# Side-chain swaps in a nanobody against a SnoaL-like domain-containing protein

Target, a SnoaL-like domain-containing protein: MTSPTSATELHTTVETYWSSAESRDWTGFAATLAEDVVYDLPQTRERIRGKEAYVRFNKEYPGDWHLRIQRIVADSDQAVTWIHFTVGLEEMYAVTFFTADEEGRITAITDFWPEAYEPPAGREHLVERY

Starting nanobody, numbered sequentially: QVQLQESGGGLVQPGGSLRLSCAASGSISSSNSMGWYRQAPGKQREPVAISSPLGRTKYAEPVKGRFTISRDNAQNKVYLQMNSLKPEDTAVYYCWLYKVLEFLESWGQGTQVTVSS

Predicted starting complex, target first:
Amino acid sequence: MTSPTSATELHTTVETYWSSAESRDWTGFAATLAEDVVYDLPQTRERIRGKEAYVRFNKEYPGDWHLRIQRIVADSDQAVTWIHFTVGLEEMYAVTFFTADEEGRITAITDFWPEAYEPPAGREHLVERY
Amino acid sequence: QVQLQESGGGLVQPGGSLRLSCAASGSISSSNSMGWYRQAPGKQREPVAISSPLGRTKYAEPVKGRFTISRDNAQNKVYLQMNSLKPEDTAVYYCWLYKVLEFLESWGQGTQVTVSS
Repeated sequence: MTSPTSATELHTTVETYWSSAESRDWTGFAATLAEDVVYDLPQTRERIRGKEAYVRFNKEYPGDWHLRIQRIVADSDQAVTWIHFTVGLEEMYAVTFFTADEEGRITAITDFWPEAYEPPAGREHLVERY
Repeated sequence: QVQLQESGGGLVQPGGSLRLSCAASGSISSSNSMGWYRQAPGKQREPVAISSPLGRTKYAEPVKGRFTISRDNAQNKVYLQMNSLKPEDTAVYYCWLYKVLEFLESWGQGTQVTVSS
């Protein structure tokens, strides 16, 4: 007997994490998290400890936001996602790192929200701009 | 807390122009996005235009080519130049400010734009 692949399980867990947030299914969202999950936001040097606190942080996030998964890369205990995030005409991407325990629940999240900016002058001959 | 104050609304004939202004005050950073939404009678509020602090602008399809958003980052002001106005542009126009990492969304009280013969 072989166990299912952990990479497949984590890929599915992370899909459920994001799809639950998009649908505002906070029960489904919470089910992907360990009780002692830790969320880190390095850009602001902020941290949230615990499932209840982290679910609340997401429930209270302002705006009519929506998201779509662009890419998931997962192995047995870590995953990275690239999402597209919108509020009205505002759009951005996030890159989020996940760590999971042996039971497949997310224990650590590290989140990055890079900002778009206009490309600098002087290198137009080296690149395609889109 | 952030406060937004719109000005520049009014009554105009079809084909006319108006310029809306919005000033942001309070605890804000220069990295926020500012923009405009509108709400016509009996309809849902809809996005019109957005200006990011780094120069990106976007427009809703019904206003492309007729409306221009611009921004004064030093004073946290945003402007909406509305040309070739149509009766369909009649709405209350709301200034909007958003920054995802700062847990920040603010709305102005709105300014009425009426396009009528």

All structures and effects on binding were computed rather than measured.

## CDR3 and CDR2 contacts

The first candidate carried two CDR3 swaps, V to Y at position 100 and F to A at position 103. V100 had nestled among target Y61, F85, M92 and W113, while F103 had covered target F57, E60, Y61 and P62. Predicted binding was stronger, and both swaps were kept. Y100 retained the same neighbours and its backbone hydrogen bond to Y61, whereas A103 reached only Y61 and P62. Tyrosine may have filled the aromatic pocket better, but neither swap was tested alone.

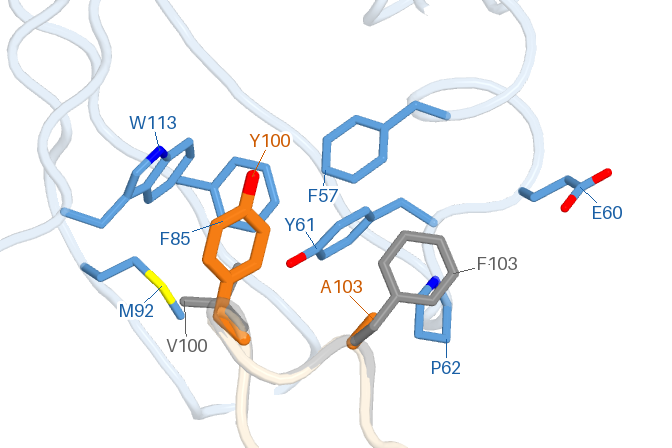
V to Y at position 100 and F to A at position 103 near target Y61, P62, F85 and W113, with old side chains gray, new ones orange and target residues blue. Dashes in these pictures mark polar contacts in a single prediction; some don't hold up in repeat predictions, and the text doesn't count them.

Next came S to V at position 31, K to Y at position 58 and A to Y at position 103. S31, in CDR1, had made no stable contact; K58, in CDR2, had touched target L89 and formed a salt bridge with E91; A103 had rested on target Y61 and P62. The candidate was predicted to bind far worse than the best design so far. Both tyrosines hydrogen-bonded to the target backbone, but the E91 salt bridge disappeared, as did one between binder K99 and target E115. Losing these charge pairs may have outweighed the added packing.

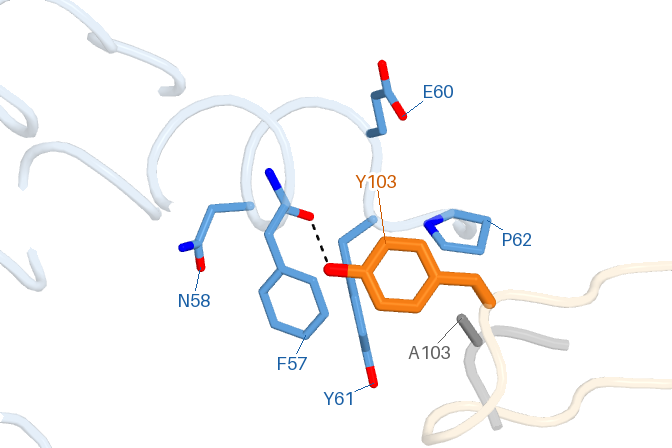
A to Y at position 103, with target F57, E60, Y61 and P62.

A single CDR2 swap, L to G at position 54, removed a side chain that had leaned on target Y117. Predicted binding was stronger, and the swap was carried forward. G54 only grazed target A116, Y117 and E118, so contacts did not explain the gain. Glycine's flexibility may have eased the loop's conformation.

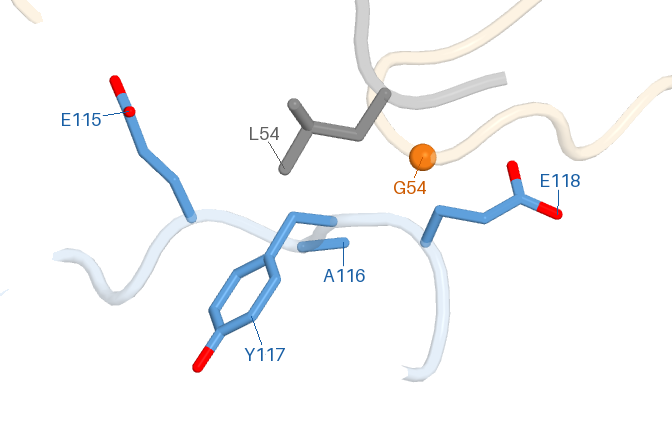
L to G at position 54, beside target A116, Y117 and E118.

I to P at position 50 was paired with Y to F at position 100. I50, in CDR2, had lain against target L89 and E90, and Y100 had occupied the aromatic pocket. Predicted binding was much weaker. F100 kept the pocket contacts, but P50 lost E90, framework P47 lost target G88, and binder E105 lost its hydrogen bond to target G63. Proline, which lacks a backbone amide hydrogen, may have distorted the strand.

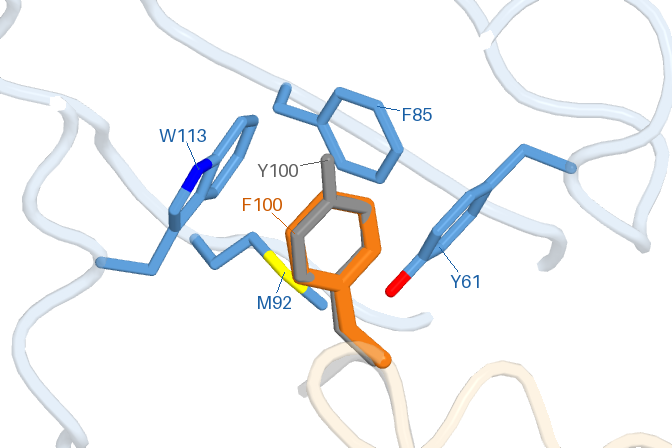
Y to F at position 100, among target Y61, F85, M92 and W113.

Another candidate combined Y to I at position 98 with Y to L at position 100, the pocket residue. Y98 had touched target V87 and hydrogen-bonded to the backbone of P62. This pair was predicted to bind far worse. I98 contacted target V87 and E90 but had no hydroxyl for that bond, and L100 no longer packed against target Y61 or W113. Removing both rings probably changed how CDR3 was seated.

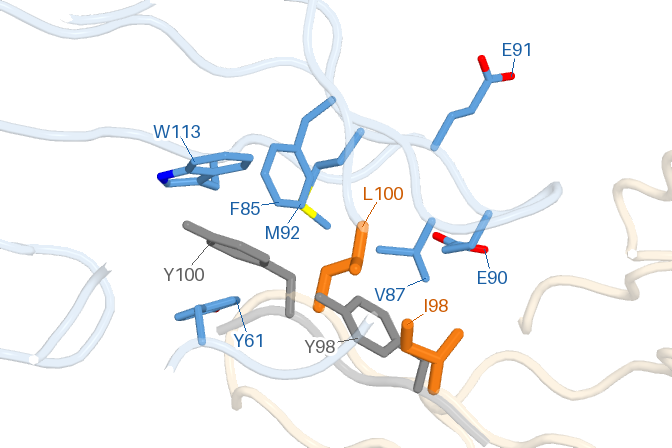
Y to I at position 98 and Y to L at position 100, with target Y61, V87, E90 and W113.

## Around target E90 and G63

In CDR1, S to L at position 33 replaced a serine that had hydrogen-bonded to target E90. Predicted binding was weaker than for the best design so far. L33 merely rested against E90, and binder S52 also lost its hydrogen bond to that residue. A hydrophobic group likely left the carboxylate short of polar partners.

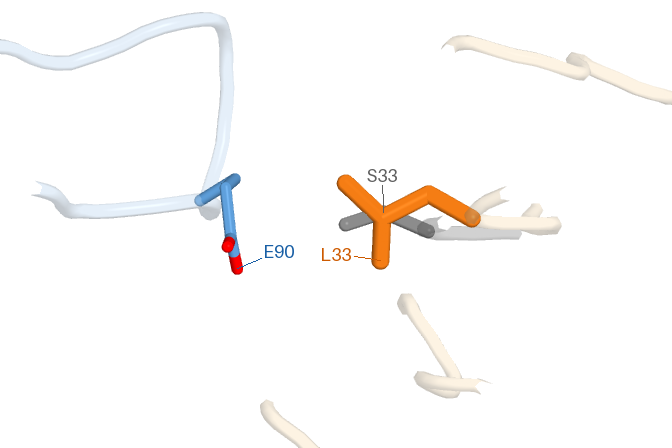
S to L at position 33, next to target E90.

The swap E to A at position 105 shortened a CDR3 residue that had hydrogen-bonded to the backbone of target G63. The result was much weaker predicted binding. A105 only brushed target P62, and the bond from binder Y98 to the P62 backbone vanished as well. E105 therefore appeared to help hold CDR3 against this target loop.

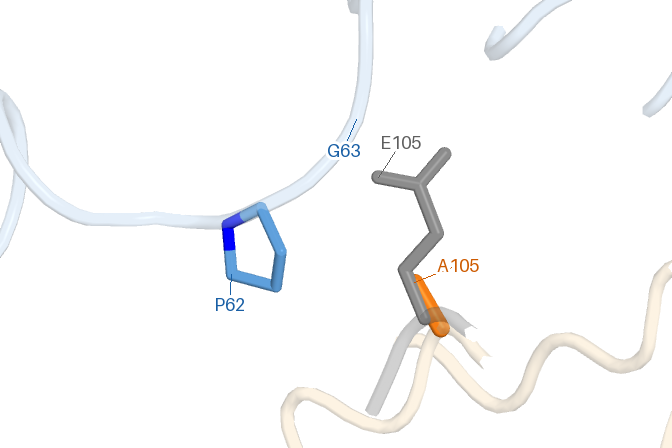
E to A at position 105, with target P62 and G63.

Three swaps were then combined: S to Y at position 33, P to R at position 53 and L to K at position 101. S33 had bonded to target E90, P53 had skimmed target E90 and A116, and L101 had packed against target L41, Q43 and W113. The candidate was predicted to bind far worse and could not be placed reliably on the target. Bulk beside E90 or a charge in a partly hydrophobic patch could have contributed.

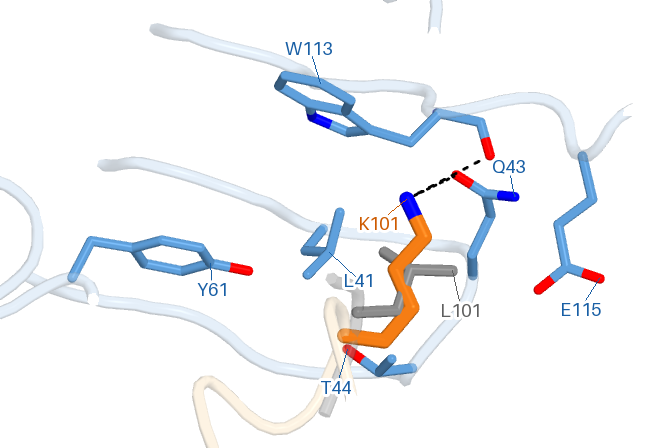
L to K at position 101, with target L41, Q43 and W113.

The next candidate carried I to V at position 28, G to L at position 54 and Y to V at position 100. I28, in CDR1, had lacked a lasting contact, G54 had grazed the target loop around Y117, and Y100 had filled the pocket. Predicted binding was weaker. V28 remained uninvolved, L54 returned to Y117, and V100 kept its backbone bond to target Y61 without packing against it. Restoring two starting residues probably undid part of the earlier gains.

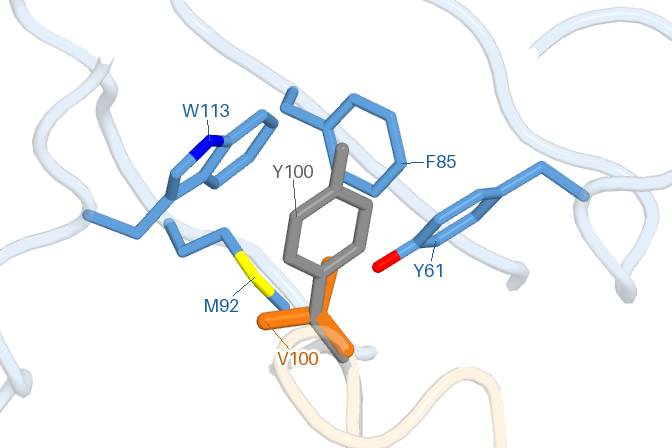
Y to V at position 100, among target Y61, F85, M92 and W113.

With S to R at position 33, the small hydrogen-bond partner of target E90 became long and positive. This candidate was predicted to bind much worse. R33 touched target M92 and formed salt bridges with E90 and E115, while binder K99 lost its bridge to E115. Like leucine, arginine may have been too large here, despite its complementary charge.

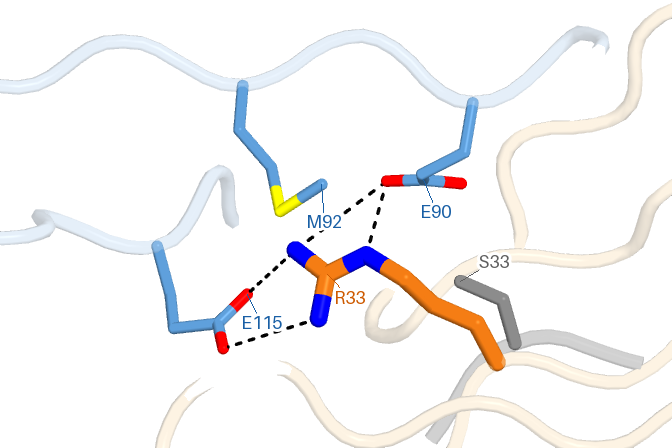
S to R at position 33, with target E90, M92 and E115.

## The aromatic pocket and its acidic neighbours

I to W at position 50 accompanied Y to L at position 100. I50 had contacted target L89 and E90, and Y100 the pocket lining. Predicted binding was essentially unchanged, and the swaps were not adopted. Both new residues kept their predecessors' partners; binder K58 gained a hydrogen bond to the L89 backbone, while binder S52 lost its bond to E90. Leucine could thus serve at position 100 in this setting, hinting that the earlier loss with L100 involved the removal of Y98.

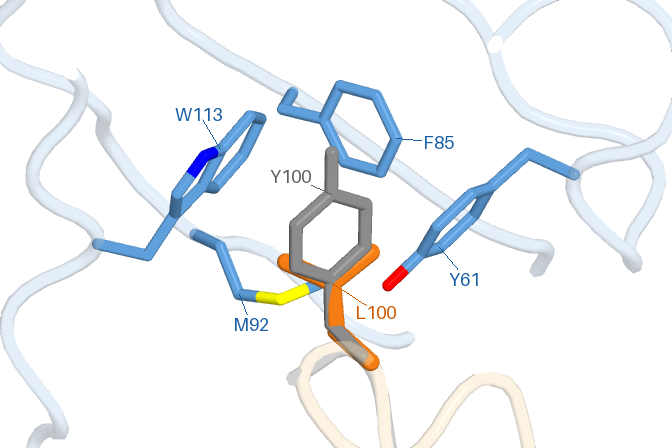
Y to L at position 100, among target Y61, F85, M92 and W113.

A further candidate combined N to Y at position 32, K to R at position 99 and E to D at position 102. N32 had made no persistent contact, K99 had paired with target E115, and E102 had lightly touched target Y61. It was predicted to bind better and became the best design so far. R99 kept the salt bridge, while Y32 and D102 had no steady partners. Binder Y98 gained target M92, and binder L101 gained target T44 and E115. CDR3 may have settled more closely, although no single swap could be credited.

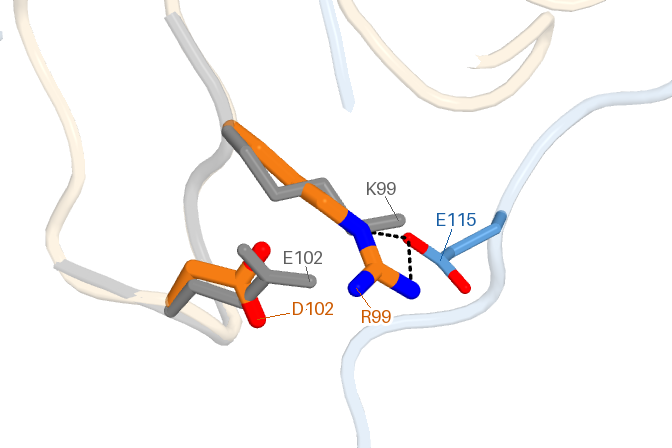
K to R at position 99 and E to D at position 102, with target E115.

On that background came S to Y at position 33, Y to Q at position 98 and A to M at position 103. S33 had bonded to target E90, Y98 had engaged target P62, V87 and M92, and A103 had touched target Y61 and P62. Predicted binding was far weaker, and no dependable arrangement of the complex emerged. Both candidates containing Y33 behaved this way, which suggested crowding near E90 without proving it.

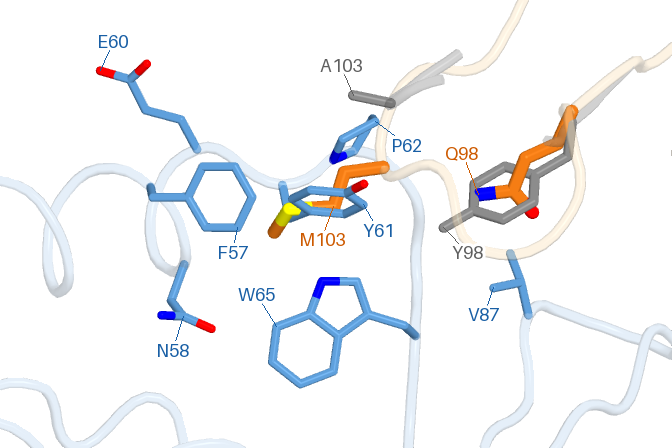
Y to Q at position 98 and A to M at position 103, overlaid on the earlier design's pose near target Y61, P62 and V87.

In CDR2, S to L at position 52 replaced the other serine hydrogen-bonded to target E90. Predicted binding was weaker. L52 touched E90 without that bond, and binder Y98 and L101 lost target M92 and T44, respectively. As at position 33, a small hydroxyl group seemed to suit the carboxylate better.

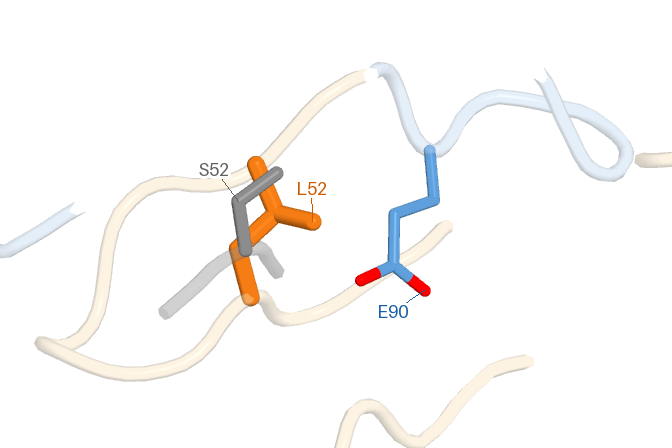
S to L at position 52, next to target E90.

Within CDR3, Y to F at position 100 was combined with L to S at position 101 and E to N at position 105. Y100 had sat in the pocket, L101 had contacted target L41, Q43, T44, W113 and E115, and E105 had bonded to target G63. The candidate was predicted to bind far worse. F100 preserved the pocket contacts, but S101 made only glancing ones, and the hydrogen bonds to the target backbone at G63 and P62 disappeared. These losses were the likely cause, echoing the alanine swap at position 105.

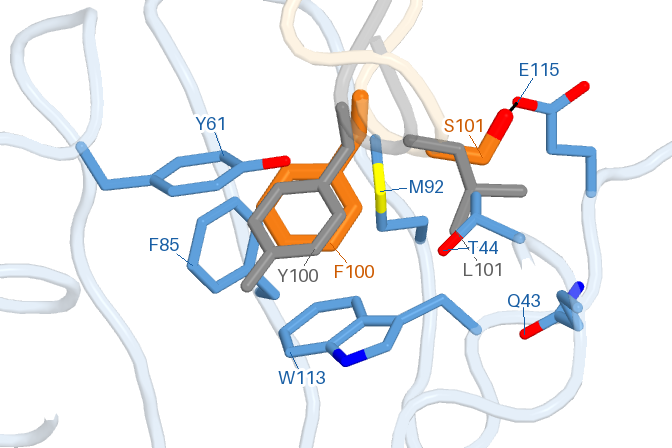
Y to F at position 100 and L to S at position 101, with target T44, Y61, W113 and E115.

## The whole interface

The best design overall, predicted to bind far better than the starting nanobody, carried Y32, G54, R99, Y100, D102 and A103: QVQLQESGGGLVQPGGSLRLSCAASGSISSSYSMGWYRQAPGKQREPVAISSPGGRTKYAEPVKGRFTISRDNAQNKVYLQMNSLKPEDTAVYYCWLYRYLDALESWGQGTQVTVSS

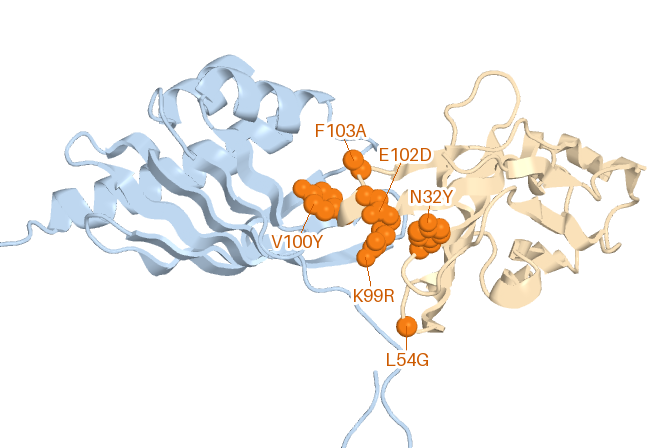
The final complex, with the target pale blue, the binder pale orange and side chains that differ from the start as orange spheres.

The predictions favored a large hydrophobic residue at binder position 100, against target Y61, F85, M92 and W113, with tyrosine in the best design and leucine tolerated in one setting. They also favored leucine at 101, and binder Y98 and E105 bonding to the target backbone at P62 and G63. Small serines at 33 and 52 suited target E90, while positive residues at 58 and 99 paired with target E91 and E115. Glycine was preferred to leucine at 54.

The predictions disfavored bulky replacements for either serine and alanine at 105. Less certainly, because the swaps came in groups, they also disfavored proline at 50, polar residues at 101, and the loss of binder Y98 or K58. Added contacts did not improve predicted binding when they cost existing hydrogen bonds or salt bridges.